Scientist: What is the target, and where does the binder sit?

Colleague: It is a TetR family transcriptional regulator from Mycobacterium. The site spans helices and neighbouring loops, mixing acidic side chains with hydrophobic patches. Nothing here has been assayed: the structures and all effects on binding are a model's predictions.

Scientist: The target sequence is: MSNVLDAISTEHRPVIEQELENRNPALFDELRRTEKPTNEQSDAVIDLLSDALMKTFGPDWVPNDYGLKIERAIDAYLETWPIYR

The starting minibinder, of 69 residues, is: SNAARLQHVKVVLEPNPDGPGGYILPLVATDEKGIRRGMVEADSVEEAKAKVAEQFPDVAEAVAEKLDQ

The two are predicted to dock like this:
Amino acid sequence: MSNVLDAISTEHRPVIEQELENRNPALFDELRRTEKPTNEQSDAVIDLLSDALMKTFGPDWVPNDYGLKIERAIDAYLETWPIYR
Amino acid sequence: SNAARLQHVKVVLEPNPDGPGGYILPLVATDEKGIRRGMVEADSVEEAKAKVAEQFPDVAEAVAEKLDQ
Repeated sequence: MSNVLDAISTEHRPVIEQELENRNPALFDELRRTEKPTNEQSDAVIDLLSDALMKTFGPDWVPNDYGLKIERAIDAYLETWPIYR
Repeated sequence: SNAARLQHVKVVLEPNPDGPGGYILPLVATDEKGIRRGMVEADSVEEAKAKVAEQFPDVAEAVAEKLDQ
């Protein structure tokens, strides 16, 4: 079974997994057992990635290099798993 | 509606570091075109909502809802 994270580009998957492990390991476990995310699961992923991104902002509100990786990972997640409401 | 295209928004309301009084509101919004960063400066929450509605109309309702929590 291919899980939610397996479908995401291998370039961007590590930063998503790292932030999940650090910030919401229970959600990480859920996503490893799930083929397609619910909107609620995807909302939670994007929320934790966006929070992590904001913490990389300098005084000019520009992300550092890690924040740019997070930004690209958010794009990759939503390209794979769009949230339709 | 713009709600069908909006996927997620995150906002933080902070004191403005550059001056006495006022706020900044950094935001991160995602939609079908990707991720977008923004920031407004305002003297009040209501002015912040108004500037978001003007500059980022697609997220204005979501931002206003989060600021009212």

The first substitution is K10N, in the binder's first strand. What happens?

Colleague: K10 forms salt bridges with target D47 and D51 and touches S50 and M54. Predicted affinity increases, making this the parent sequence. N10 keeps the M54 contact and hydrogen bonds to S50, D51 and the backbone of D47. A short amide may fit these partners better than a flexible lysine.

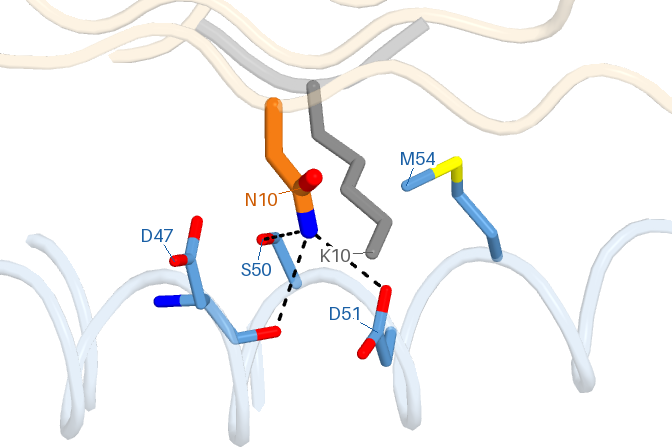
K10N beside target D47, S50, D51 and M54, with the old side chain gray, the new one orange and target residues blue. Each close-up shows one of several predicted models, with close polar atoms joined by dashes; some don't hold up in repeat predictions, and the text doesn't count them.

Scientist: What about R5L with I35R?

Colleague: Loop residue R5 rests on target Y84, and I35, in the third strand, on target E71 and I74. Computed binding goes down sharply, with no reliable placement of the binder. Either substitution could be responsible, and neither is kept.

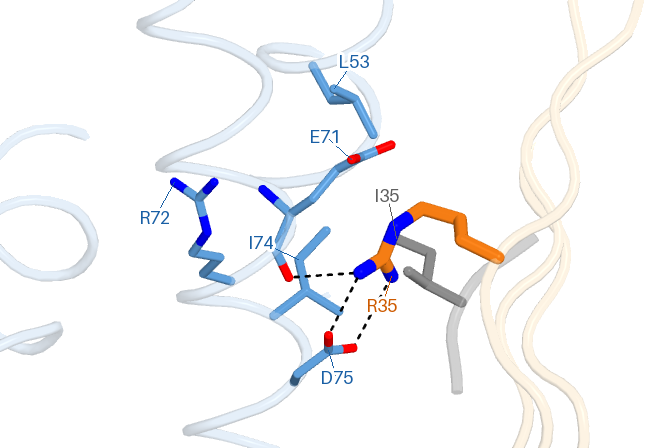
I35R with target L53, E71, R72, I74 and D75.

Scientist: And Q7L, in the first strand?

Colleague: Q7 touches target L78 and hydrogen bonds to the backbone of I83, while its own backbone bonds to R85. The substitution is expected to hurt. L7 finds no lasting contact, probably because leucine lacks the amide that ties this position to the target's tail.

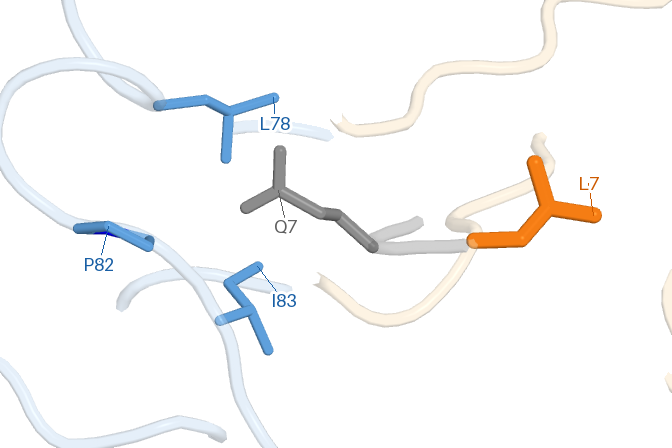
Q7L with target L78, P82 and I83.

Scientist: How do L6W and H8R fare together?

Colleague: Loop residue L6 grazes target I83. H8, in the first strand, hydrogen bonds to target D43 and D47 and touches I46. The design comes out behind in the prediction. W6 has no stable partner. R8 makes salt bridges with D43 and D47 but lies near target R85, which loses its bond to binder Q7. Repulsion may offset the new bridges, though W6 could also contribute.

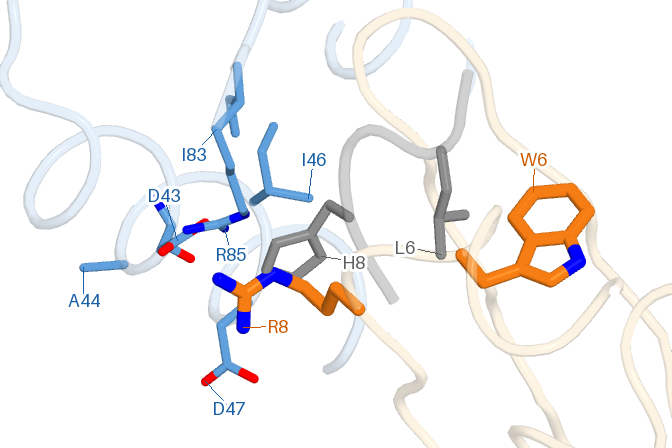
H8R and L6W with target D43, A44, I46, D47, I83 and R85.

Scientist: What does Q7A do?

Colleague: It replaces the glutamine that contacts target L78, I83 and R85. Predicted affinity decreases greatly, and the binder's position becomes uncertain. A methyl group presumably supplies neither the reach nor the hydrogen bonding needed.

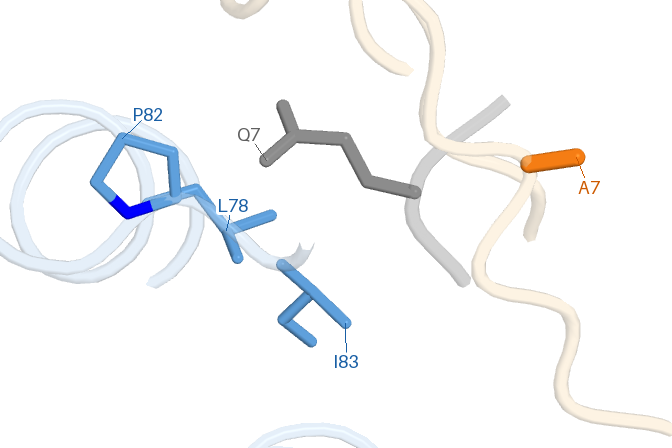
Q7A laid onto the parent's pose, with target L78, P82 and I83.

Scientist: And V28M, in the second strand?

Colleague: V28 sits against target S50, L53 and M54. Computed binding goes down. M28 keeps S50 and L53 but trades M54 for I74, suggesting that compact valine fits here better than a longer chain.

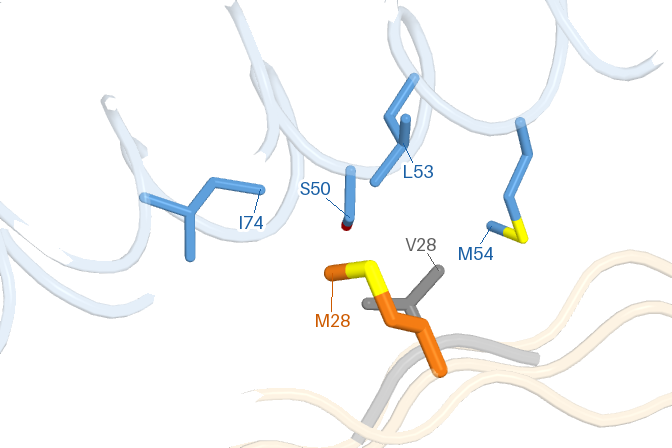
V28M with target S50, L53, M54 and I74.

Scientist: Suppose the third strand takes I35Y and M39F.

Colleague: I35 contacts target E71 and I74, and M39 lies against target W61. The pair is expected to hurt badly, and no convincing complex emerges. Rigid rings may be hard to accommodate, but their effects cannot be separated.

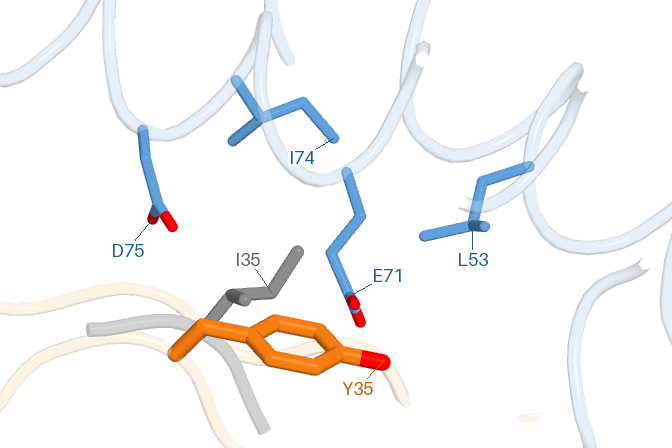
I35Y laid onto the parent's pose, with target L53, E71, I74 and D75.

Scientist: What about N10K with L27F?

Colleague: N10 hydrogen bonds to target D47, S50 and D51, while L27, in the second strand, only brushes target M54. Predicted affinity decreases. K10 bridges to D47 but loses asparagine's hydrogen bonds, and binder K66 loses its own bridge to D47. F27 stays peripheral, so lysine is the likelier cause, consistent with the first design.

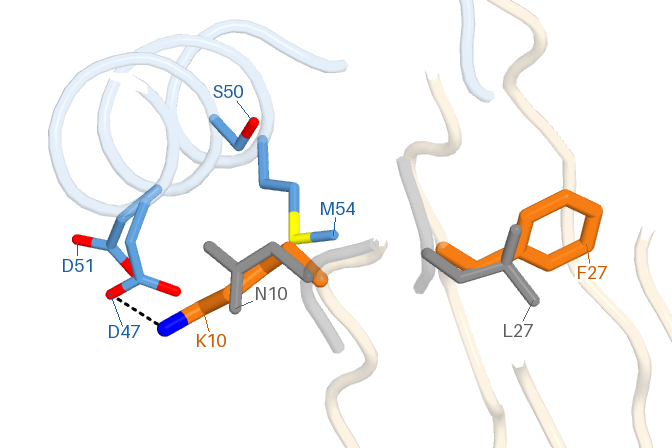
N10K and L27F with target D47, S50, D51 and M54.

Scientist: And R5S with Q7M?

Colleague: R5 touches target Y84, and Q7 engages target L78, I83 and R85. This comes out far behind in the prediction, without a dependable binding arrangement. Both substitutions alter contacts with the target's tail, which may be an important anchor.

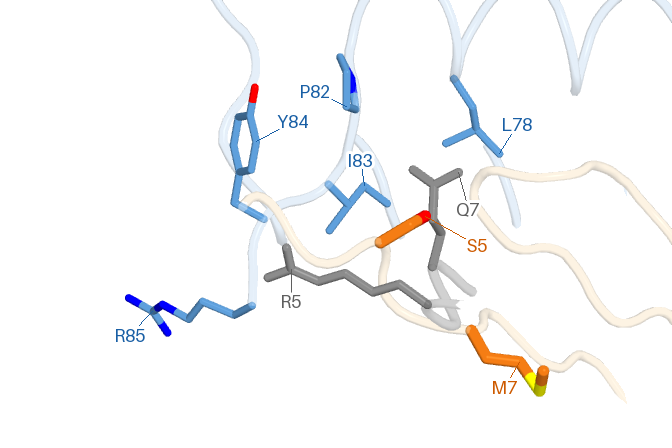
Q7M and R5S with target L78, P82, I83, Y84 and R85.

Scientist: What follows from M39K and K66A?

Colleague: M39 meets target W61, and K66, in the binder's second helix, forms a salt bridge with target D47. Computed binding goes down steeply, and the model cannot place the binder with confidence. Putting a charge at a hydrophobic contact and removing a salt bridge could both be costly.

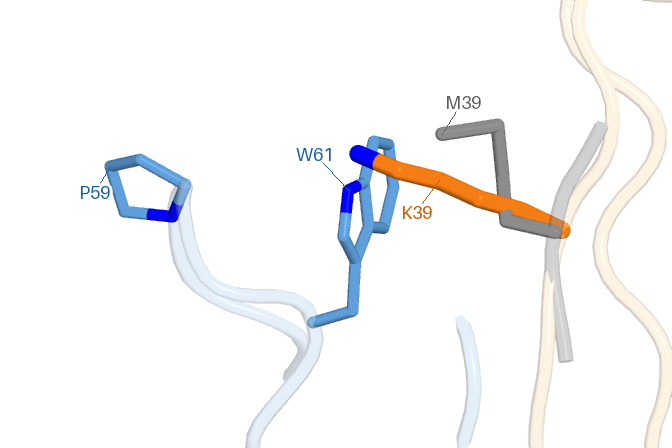
M39K laid onto the parent's pose, with target P59 and W61.

Scientist: How about L6F with L27F?

Colleague: These leucines only skim target I83 and M54, respectively. Predicted affinity is essentially unchanged, so the parent sequence stays. F6 grazes target R85 and F27 grazes M54, so neither ring seems to bury enough surface to matter.

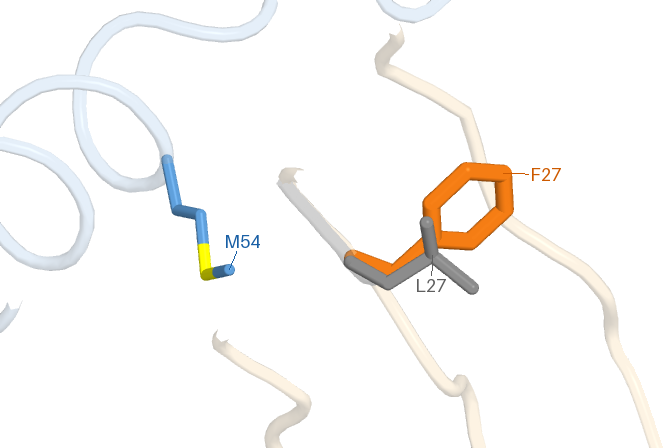
L27F with target M54.

Scientist: And V28F?

Colleague: This replaces the valine against target S50, L53 and M54, and it is expected to hurt. F28 keeps those partners and adds F57, but binder N10 loses M54 and binder R5 loses Y84. As with methionine, extra bulk may disturb the fit.

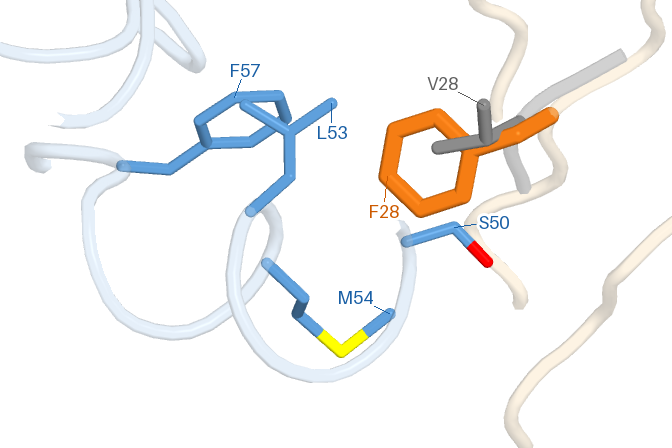
V28F with target S50, L53, M54 and F57.

Scientist: What happens with H8Y and R37F?

Colleague: H8 bonds to target D43 and D47. R37, in the third strand, lies along target F57 and P63 and forms a salt bridge with E71. Predicted affinity decreases greatly, leaving no trustworthy structure to inspect. Disrupting polar contacts with two acidic areas at once is a plausible cause.

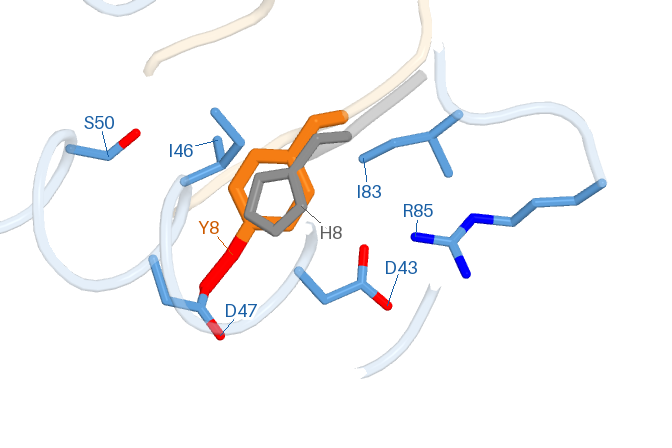
H8Y with target D43, I46, D47, S50, I83 and R85.

Scientist: And Q7S with I35W?

Colleague: Q7 contacts target L78, I83 and R85, and I35 touches target E71 and I74. The design falls far behind in the prediction, with its placement unresolved. Serine may be too short to replace glutamine, tryptophan may be too large, or both.

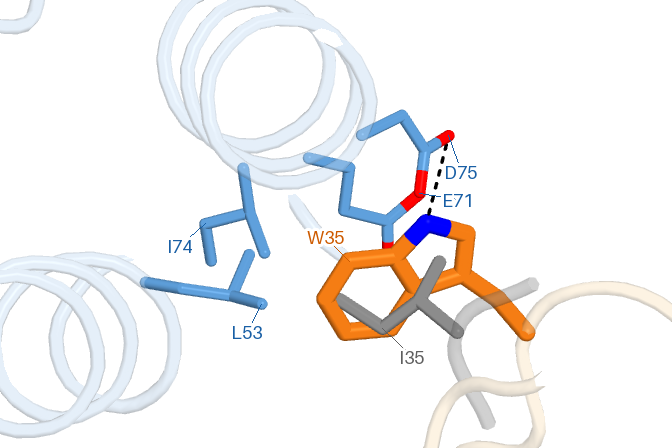
I35W with target L53, E71, I74 and D75.

Scientist: What about V12M with I35T?

Colleague: V12, in the first strand, touches target M54, while I35 meets target E71 and I74. Computed binding goes up, and both substitutions join the parent sequence. M12 reaches K55 as well as M54. T35 gives up I74, keeps E71, and hydrogen bonds to target D75 through both side chain and backbone. Binder Q7 also gains target P82. Longer reach and a hydroxyl beside an acid may both help, but neither is isolated.

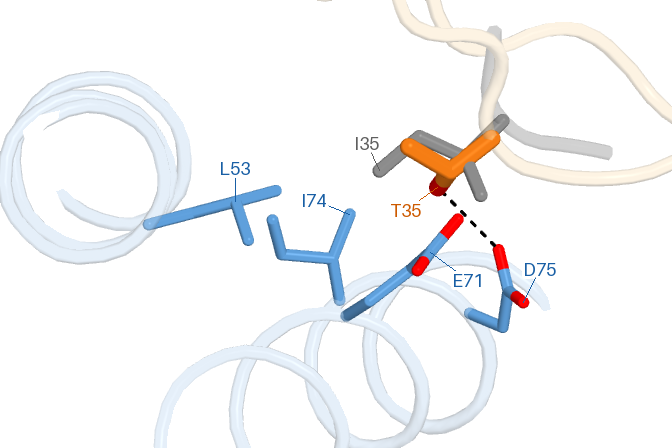
I35T with target L53, E71, I74 and D75.

Scientist: How do L6P and R37Q do?

Colleague: L6 brushes target I83, and R37 contacts target F57, P63 and E71. They are expected to hurt. P6 makes no persistent contact, while Q37 retains F57 and P63 without the E71 salt bridge. The missing charge is a likely reason, though proline could also reshape the loop.

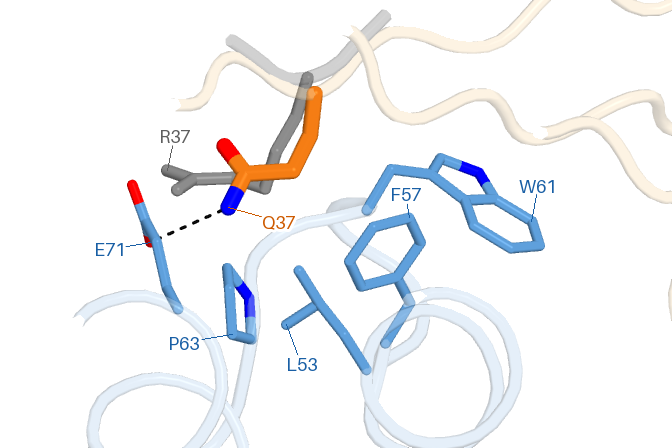
R37Q with target L53, F57, W61, P63 and E71.

Scientist: And L6I with R37P?

Colleague: Again L6 starts near target I83, and R37 against target F57, P63 and E71. Predicted affinity decreases. I6 has no regular partner, and P37 touches F57 and P63 but cannot bridge to E71. That again points to the charge, and proline may also strain the strand.

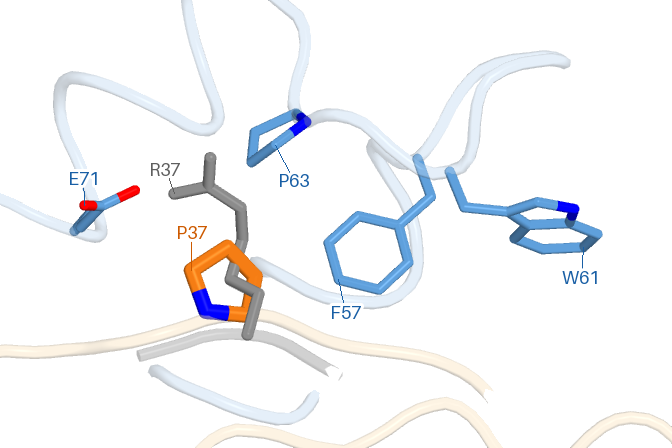
R37P with target F57, W61, P63 and E71.

Scientist: What about H8Y with N10K?

Colleague: H8 contacts target D43, I46 and D47, and N10 bonds to target D47, S50 and D51. Computed binding goes down a long way. Y8 keeps I46 and D47 but loses D43, and K10 swaps the hydrogen bonds for salt bridges with D47 and D51. Binder R5, M12 and V28 also lose contacts. The larger side chains may unsettle the fit against this acidic helix.

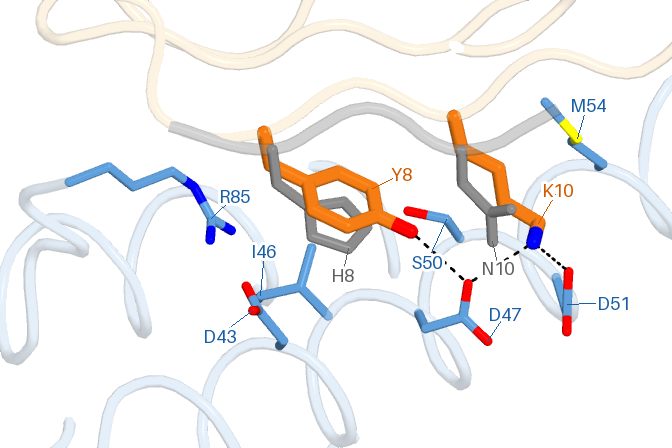
N10K and H8Y with target D43, I46, D47, S50, D51, M54 and R85.

Scientist: And I24V with P26L, in the second strand?

Colleague: I24 touches target W61, and P26 touches target M54 and F57. The design comes out far ahead in the prediction and becomes the parent sequence. V24 keeps W61, while L26 spans M54, F57 and W61. Leucine probably fills this hydrophobic patch better and suits a strand better than proline, though valine's share is unknown.

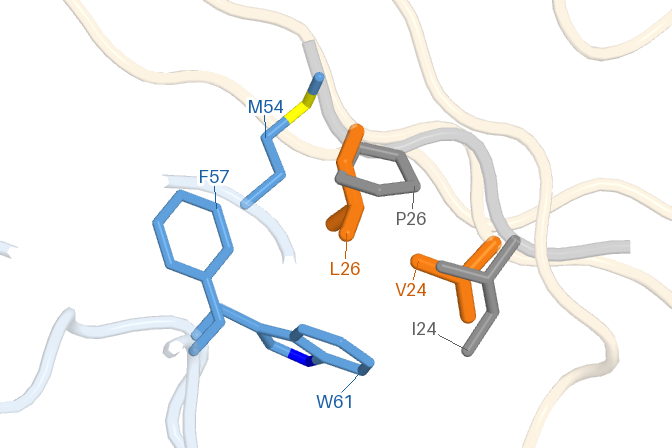
P26L and I24V with target M54, F57 and W61.

Scientist: Which design is best overall?

Colleague: That one, carrying K10N, V12M, I24V, P26L and I35T. Its predicted binding is far better than the starting design's, and its interface is modelled with confidence. Its sequence is: SNAARLQHVNVMLEPNPDGPGGYVLLLVATDEKGTRRGMVEADSVEEAKAKVAEQFPDVAEAVAEKLDQ

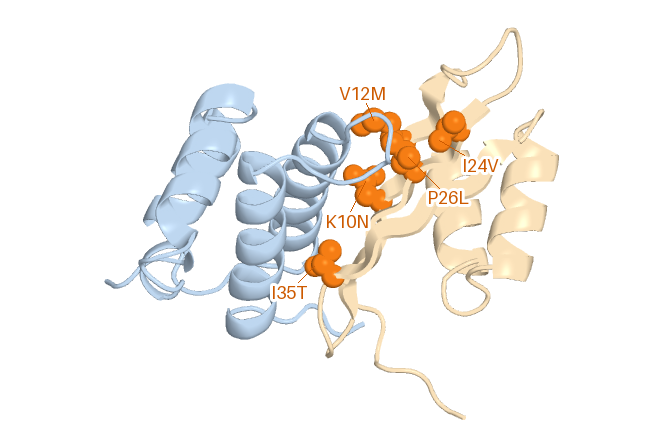
The final complex, with the target pale blue, the binder pale orange and side chains that differ from the start as orange spheres.

Scientist: So what does this target want from a binder?

Colleague: The predictions favor hydrophobic side chains over target L53, M54, F57 and W61: leucine at binder position 26, valine at 24 and 28, and methionine at 12 and 39. Around these they favor well-fitted hydrogen bonds, from binder Q7 to the target's tail, H8 to target D47, N10 to target D47, S50 and D51, and T35 to target D75. Binder R37 and K66 appear worth keeping for their salt bridges with target E71 and D47. The evidence is cleanest at positions 7, 10 and 28, where substitutions occur alone.

The predictions argue against replacing Q7, enlarging V28, or adding positive charge merely because an acid is nearby, as with lysine at 10. Paired substitutions also caution against large residues at 8 and 35, while extra hydrophobic bulk at the peripheral positions 6 and 27 shows no computed benefit.